# A minibinder on the helical face of NifQ

The binder covers a mostly helical surface of the nitrogen fixation protein NifQ from Rhodospirillales. One stretch offers small nonpolar residues around an arginine, and another offers a glutamine among proline, phenylalanine and leucine side chains.

Target sequence: MDGVAGAHSRWRCRVDMVEPTTPSLAPSLAPSLTLGPVADREGRPPEDAATDRMIFGRILALAAADPARTMTRALALSGVELAELAIRHAPQFAALIAALPDEAETGEDAIEEADLRAFLVEHGARGADEERWLGAILARRSLEPNHLWQDMGFHDRGELNTMFRRHFPALVALNAGDMKWKKFFYRQLCEREGLLLCKSPNCEVCDDVEVCFGDEAGDPLSALSRLSRNG

Starting binder, 82 residues: MNLLADFLYDFFNEVPPGLWESKAQFIVEFADEFFDDPDYDEEDFEEFMEEYREESPDLSDEDFEEMRKLFQKVYDKYNALK

Predicted complex (target, then binder):
């Protein structure tokens, strides 16, 4: 009985092994007539699979660490989107994601979230699924009270900057003054929407100066402050 | 900063590919218990390993020992940081 079902389960494992491998024969298109200016035509870094594995591995580990929200709510991505993302970039998490409830939802957007998501996707390097996924993730995680690298699950600000250089280099150029990323996002939204007053504490009025303007190193005590504010 | 998220990142990256599907939930459960209890000690760790063995009957002894070494390695690293 389960032997037949096991065969179906086994094909799933077999499929994971085979799916879209690169063609083995030598890389395709190699007319590297390149000189400096042309090298940046696609904005494509030469060797980025490891970078994407780090980026999405950090993000999925953060979401798996959240005891209060499902991964779909923590990241604003559907279970189908998370499964595709994991298969491509973080297969070590694929089984955990496959176990999510079928009815898991992404939750309601905050007022500013859809606009921030659209802004981010507009500035994606390639218009790829990865930038669409990161746009949703960044917009949702920007609602959290800590530095963006902490709320994205990165180990430090350097990993966050690597993600922006990889997937949103136009935003790196726009944020040339190296403003803290959440503050930069809210200023862009305020300018774009003509908003008279941002209602988010991450904009211009922030009671937790150390959280918004402090060191990028992160501090476990900030999490305890947040818990007391929830009371 | 988020030690639990760092823990899960490290652990999932070190699990051998052949064991990913069978162990993901146990890894999350271990991490949750470890970080929720500031007094988590080696006796608690050994109790978890016994439970893991019992609830993984299809895991070969060789694969179990590989996973036990990985759990021990990550426990030792993060216990020192706690």
């Amino acid at each position: 009985m389960d032997g037949v079902a096991g065969a179906h389960s086994r094909w799933r494992c077999r499929v994971d092994m085979v799916e879209p491998t690169t063609p083995s024969l030598a890389p395709s298109l190699a007319p590297s007539l390149t000189l400096g200016p042309v090298a940046d035509r696609e904005g494509r870094p030469p060797e980025d699979a490891a970078t994407d594995r780090m980026i999405f591995g950090r993000i999925l580990a953060l979401a798996a660490a959240d005891p209060a929200r499902t991964m779909t709510r923590a990241l604003a991505l559907s279970g189908v989107e998370l499964a595709e993302l994991a298969i491509r970039h973080a297969p070590q998490f694929a089984a955990l994601i496959a176990a999510l409830p079928d009815e898991a939802e992404t939750g309601e957007d905050a007022i500013e979230e859809a606009d921030l998501r659209a802004f981010l996707v507009e500035h994606g390097a390639r218009g790829a699924d990865e930038e669409r996924w990161l746009g949703a993730i960044l917009a949702r995680r920007s609602l959290e009270p800590n530095h963006l690298w902490q709320d994205m699950g990165f180990h430090d600000r350097g990993e966050l900057n690597t993600m922006f250089r990889r997937h949103f280099p136009a935003l790196v150029a726009l944020n040339a003054g190296d403003m803290k990323w959440k503050k930069f996002f809210y200023r862009q939204l305020c300018e774009r929407e003509g908003l008279l007053l941002c209602k988010s504490p991450n904009c211009e009025v922030c009671d937790d100066v150390e959280v918004c303007f402090g060191d990028e190193a992160g501090d476990p005590l900030s999490a305890l402050s947040r818990l007391s504010r929830n009371g | 900063m988020n030690l639990l998220a760092d823990f899960l990142y490290d652990f999932f990256n070190e699990v051998p590919p052949g064991l990913w599907e069978s162990k993901a939930q146990f890894i999350v459960e271990f991490a949750d218990e470890f970080f929720d209890d500031p007094d988590y000690d080696e006796e608690d760790f050994e109790e978890f390993m016994e439970e893991y063995r019992e609830e993984s009957p299809d895991l070969s002894d060789e694969d179990f020992e590989e996973m036990r070494k990985l759990f021990q390695k990550v426990y030792d690293k993060y216990n020192a940081l706690k």

All structures and binding outcomes here are computed, with no experiment behind them. Each round mutates the parent, meaning the best design so far, and a mutation is carried forward only where stated.

## Helix 1 at the arginine and alanines

Round 1 tests D6L. In the parent, binder D6 on helix 1 forms a salt bridge with target R58. Relative to the parent, D6L is predicted to be highly detrimental to binding. The variant has no reliable placement on the target, probably because leucine cannot pair with arginine's positive charge.

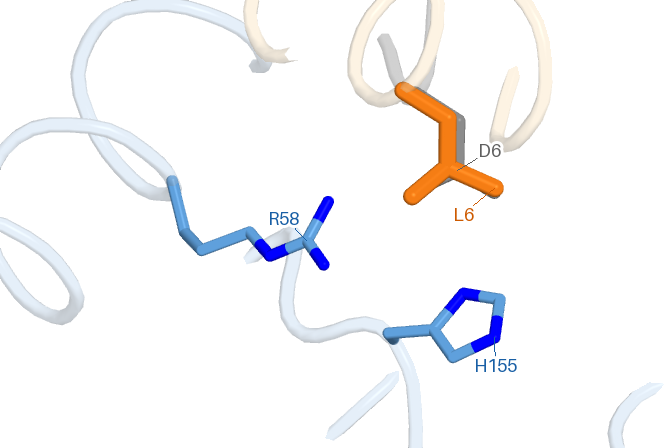
D6L beside target R58 and H155, with the old side chain in gray, the new one in orange and target residues in blue. Throughout, dashed lines are the polar contacts of just the one model drawn; the discussion ignores those that don't recur across predictions.

Round 2 makes L8Q, changing a helix 1 leucine that rests against target A64 and A65. With the parent as the baseline, L8Q sharply lowers predicted affinity. No dependable bound arrangement emerges. The alanine methyl groups likely offer a polar amide nothing in return for the water it must shed.

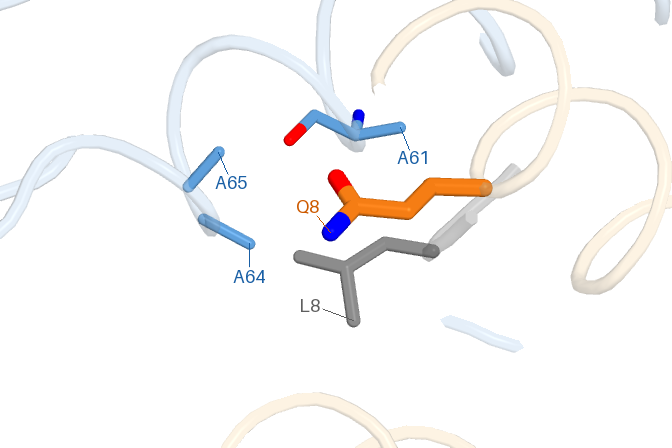
L8Q with target A61, A64 and A65.

Round 3 tries L8M at the same contact with target A64 and A65. Carrying L8M, the binder is expected to bind worse than the parent. Methionine touches target A61 as well as both alanines, and the binder shifts. Nonpolar character seems to preserve docking where glutamine does not, while the less flexible leucine may fit best.

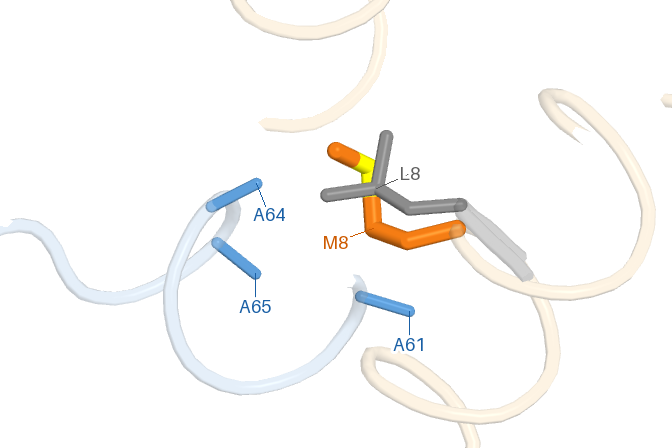
L8M with target A61, A64 and A65.

## Helices 1 and 2 and the N-terminus

Round 4 combines D6I+W20M. Binder D6 pairs with target R58, and binder W20, on helix 2, lies against target P91 and Q92. In the model, this variant engages the target far less strongly than the parent does. Its position is uncertain. Losing either the charge pair or the broad aromatic ring could be responsible, and this round cannot separate them.

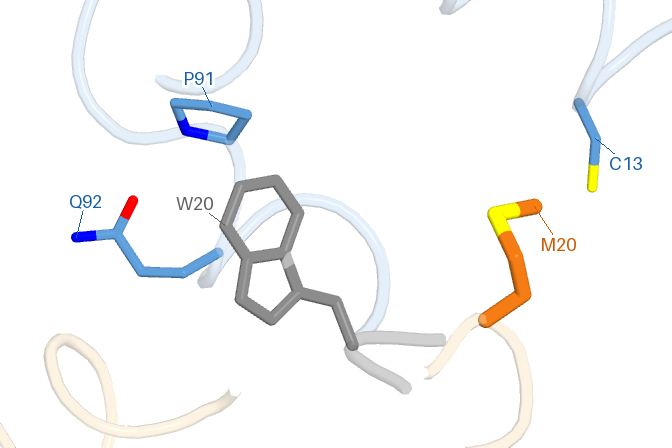
W20M with target C13, P91 and Q92.

Round 5 introduces M1S+K23S. Binder M1 only grazes target Q150, and binder K23 on helix 2 has no lasting target contact. The pair is predicted to benefit binding relative to the parent, and this variant becomes the new parent. Binder S1 brushes target L62, while S23 stays out of contact. The binder shifts, and its Q25 now rests on target L96. The gain may come from this reseating, though neither mutation can take the credit alone.

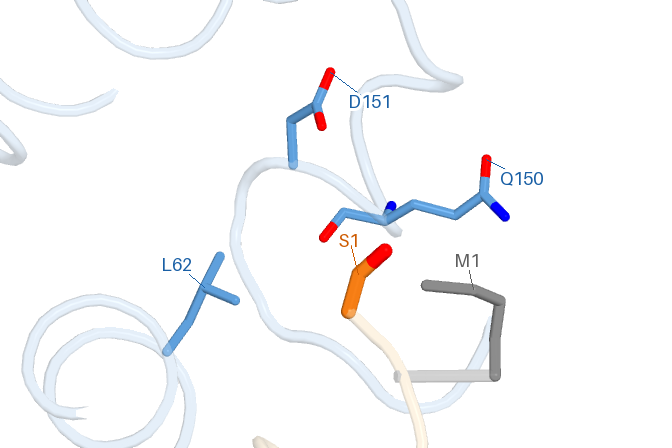
M1S with target L62, Q150 and D151.

Round 6 tests S1M+N2D. Binder S1 lightly touches target L62, and binder N2, at the start of helix 1, has no regular partner. Against the parent, the pair greatly lowers computed affinity. The complex is no longer well defined. The starting design docks with methionine at position 1, so the new negative charge is a suspect, but it is not tested alone.

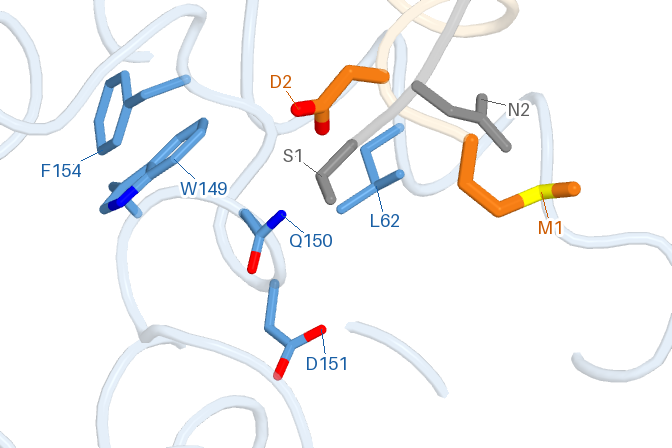
S1M+N2D with target L62, W149, Q150, D151 and F154.

Round 7 makes S22K at a helix 2 position with no persistent target contact. With this lysine, the binder is predicted to bind worse than the parent. K22 finds no partner either, but the binder moves and its Q25 loses contact with target L96. The longer, charged side chain may act indirectly, by changing how helix 2 sits.

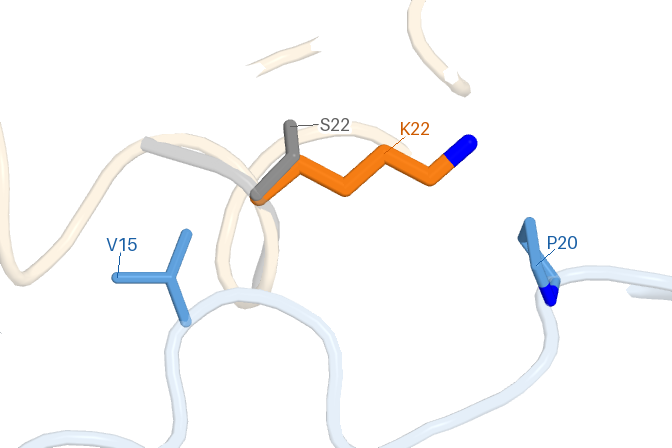
S22K with target V15 and P20.

Round 8 tries D6Q, replacing the aspartate that pairs with target R58. The variant is modelled to engage the target far less strongly than the parent does. It settles into no clear binding mode. Glutamine can form hydrogen bonds but is neutral and longer, which suggests that polarity alone cannot replace aspartate's charge and geometry.

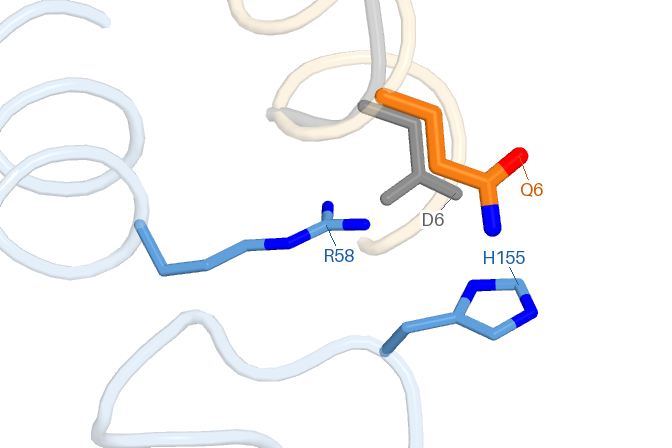
D6Q with target R58 and H155.

## The phenylalanine contact and its surroundings

Round 9 combines F12W+P16S. Binder F12 on helix 1 nestles against target Q92, F93 and L96, while binder P16 sits in a loop without sustained contact. Relative to the parent, the pair is expected to be very detrimental to binding. W12 meets the same target residues, but the binder shifts, pulling its L4 off target A65 and its A5 off target L62. The larger ring may lever helix 1 away, although a loop loosened by the loss of proline could also contribute.

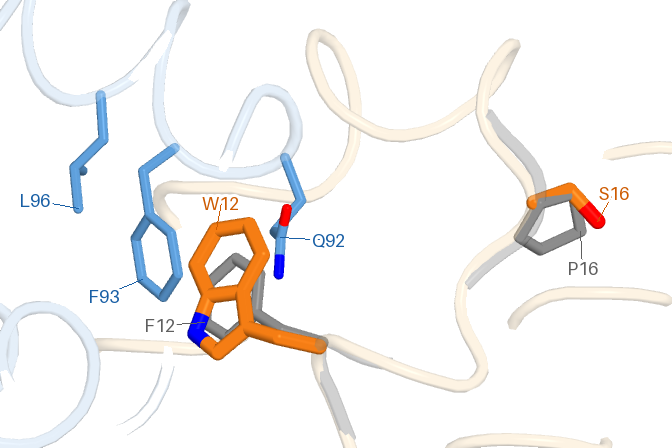
F12W+P16S with target Q92, F93 and L96.

Round 10 tests S22T, again replacing the serine that has no stable target partner. With the parent as the baseline, predicted affinity stays about level. The binder shifts, and T22 also remains out of contact. A small, neutral side chain appears easier to accommodate here than lysine.

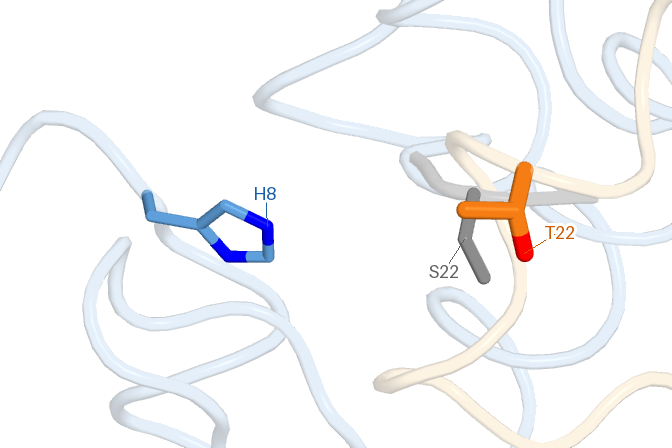
S22T with target H8.

Round 11 makes F12L, removing the ring that meets target Q92, F93 and L96. Carrying F12L, the binder is predicted to bind far worse than the parent. It cannot be placed with any certainty. Leucine is still hydrophobic, so the position probably depends on phenylalanine's size and flat shape.

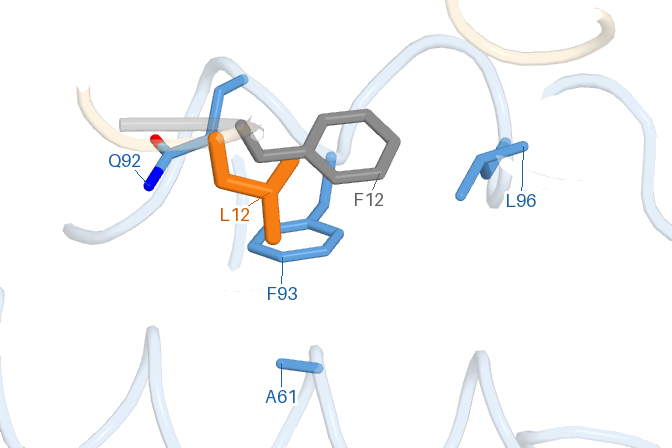
F12L with target A61, Q92, F93 and L96.

## Along the two contact helices

Round 12 tries L4A, where the helix 1 leucine leans on target A65. The variant is computed to engage the target more strongly than the parent does, and it becomes the new parent, keeping M1S+K23S. Binder A4 only skims target A65, and the binder adjusts its position. Less bulk may let the neighbouring side chains seat better, and alanine favors a helix, but the contacts alone do not explain the gain.

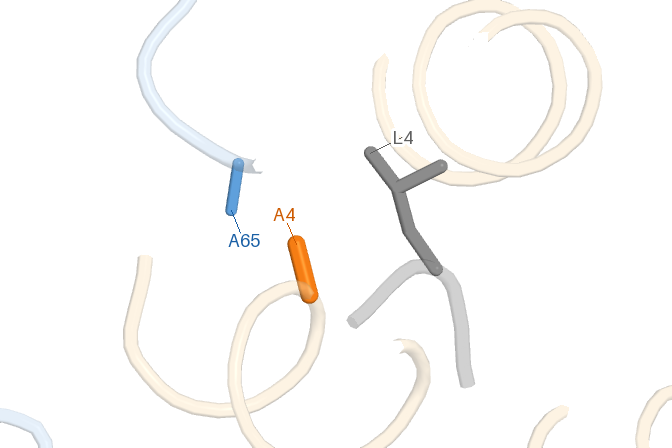
L4A with target A65.

Round 13 tests N13H. Binder N13 on helix 1 forms a hydrogen bond with target Q92. Relative to the parent, the mutation is predicted to harm binding severely. No trustworthy docked structure results. Histidine can also form hydrogen bonds, but its bulkier ring probably cannot reproduce the geometry of the small amide.

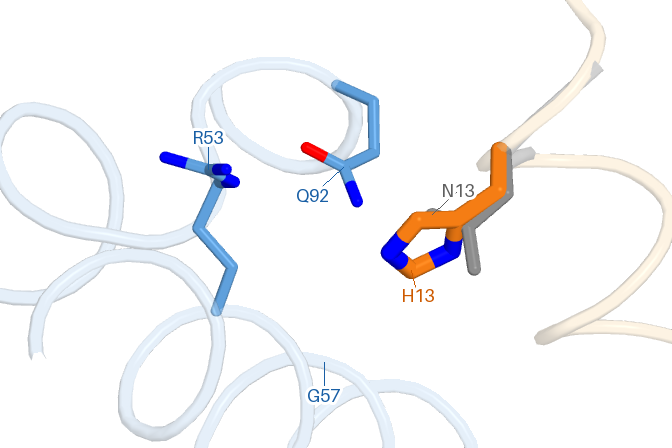
N13H with target R53, G57 and Q92.

Round 14 makes W20L, replacing the tryptophan that covers target P91 and Q92. Compared with the parent, W20L greatly lowers modelled affinity. The binder adopts a different pose, with its L20 against target Q92 and L96 and no longer on P91. The broad indole likely holds helix 2 over the proline in a way a smaller side chain cannot, which also fits the earlier variant containing W20M.

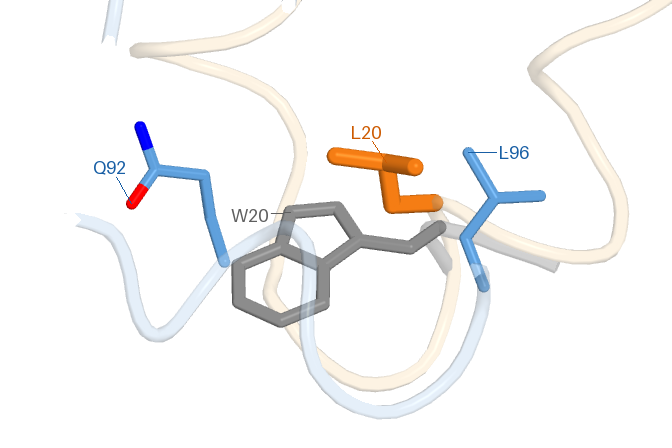
W20L with target Q92 and L96.

Round 15 combines A5M+D6L. Binder A5 sits against target L62, and binder D6 makes the salt bridge to target R58. With both mutations, the binder is expected to bind far worse than the parent. Its bound position is unresolved. D6L alone is very damaging on the starting design, so the lost charge could suffice, and the effect of A5M remains unknown.

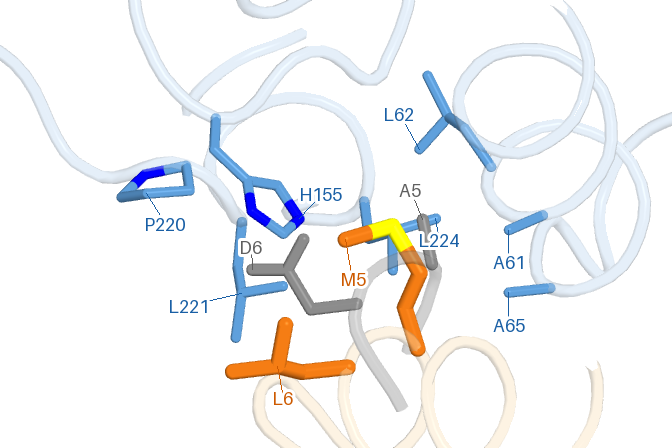
A5M+D6L with nearby target residues, including A61, L62, A65 and H155.

## The whole interface

The best design carries M1S+L4A+K23S. It ranks far above the start in predicted binding, and its interface is modelled with confidence.

Final binder: SNLAADFLYDFFNEVPPGLWESSAQFIVEFADEFFDDPDYDEEDFEEFMEEYREESPDLSDEDFEEMRKLFQKVYDKYNALK

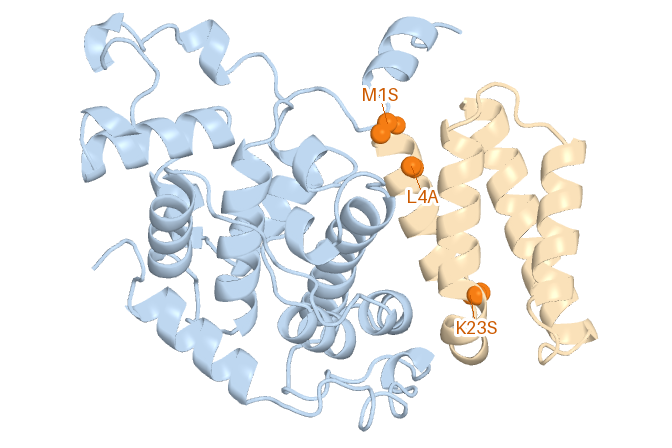
The final complex, with the target in pale blue, the binder in pale orange and side chains that differ from the start as orange spheres.

On binder helix 1, the predictions favor aspartate at position 6 for target R58, and leucine at 8 for target A61, A64 and A65. They also favor phenylalanine at 12 against target Q92, F93 and L96, and asparagine at 13 to hydrogen bond with target Q92. On helix 2, they favor tryptophan at 20 over target P91 and Q92.

Other contacts are present but not tested individually. Binder A5 meets target L62, binder Y9 lies on target G57 and R58, and binder E21 touches target A95. Binder A24, Q25 and V28 gather around target L96.

At the margins, the predictions favor small binder side chains: alanine at 4, serine or threonine at 22, and serines at 1 and 23, which arrive as a pair. They argue against removing the charge at 6, placing glutamine or methionine at 8, shrinking the aromatics at 12 and 20, and using histidine at 13 or lysine at 22. The combinations S1M+N2D and F12W+P16S are also disfavored.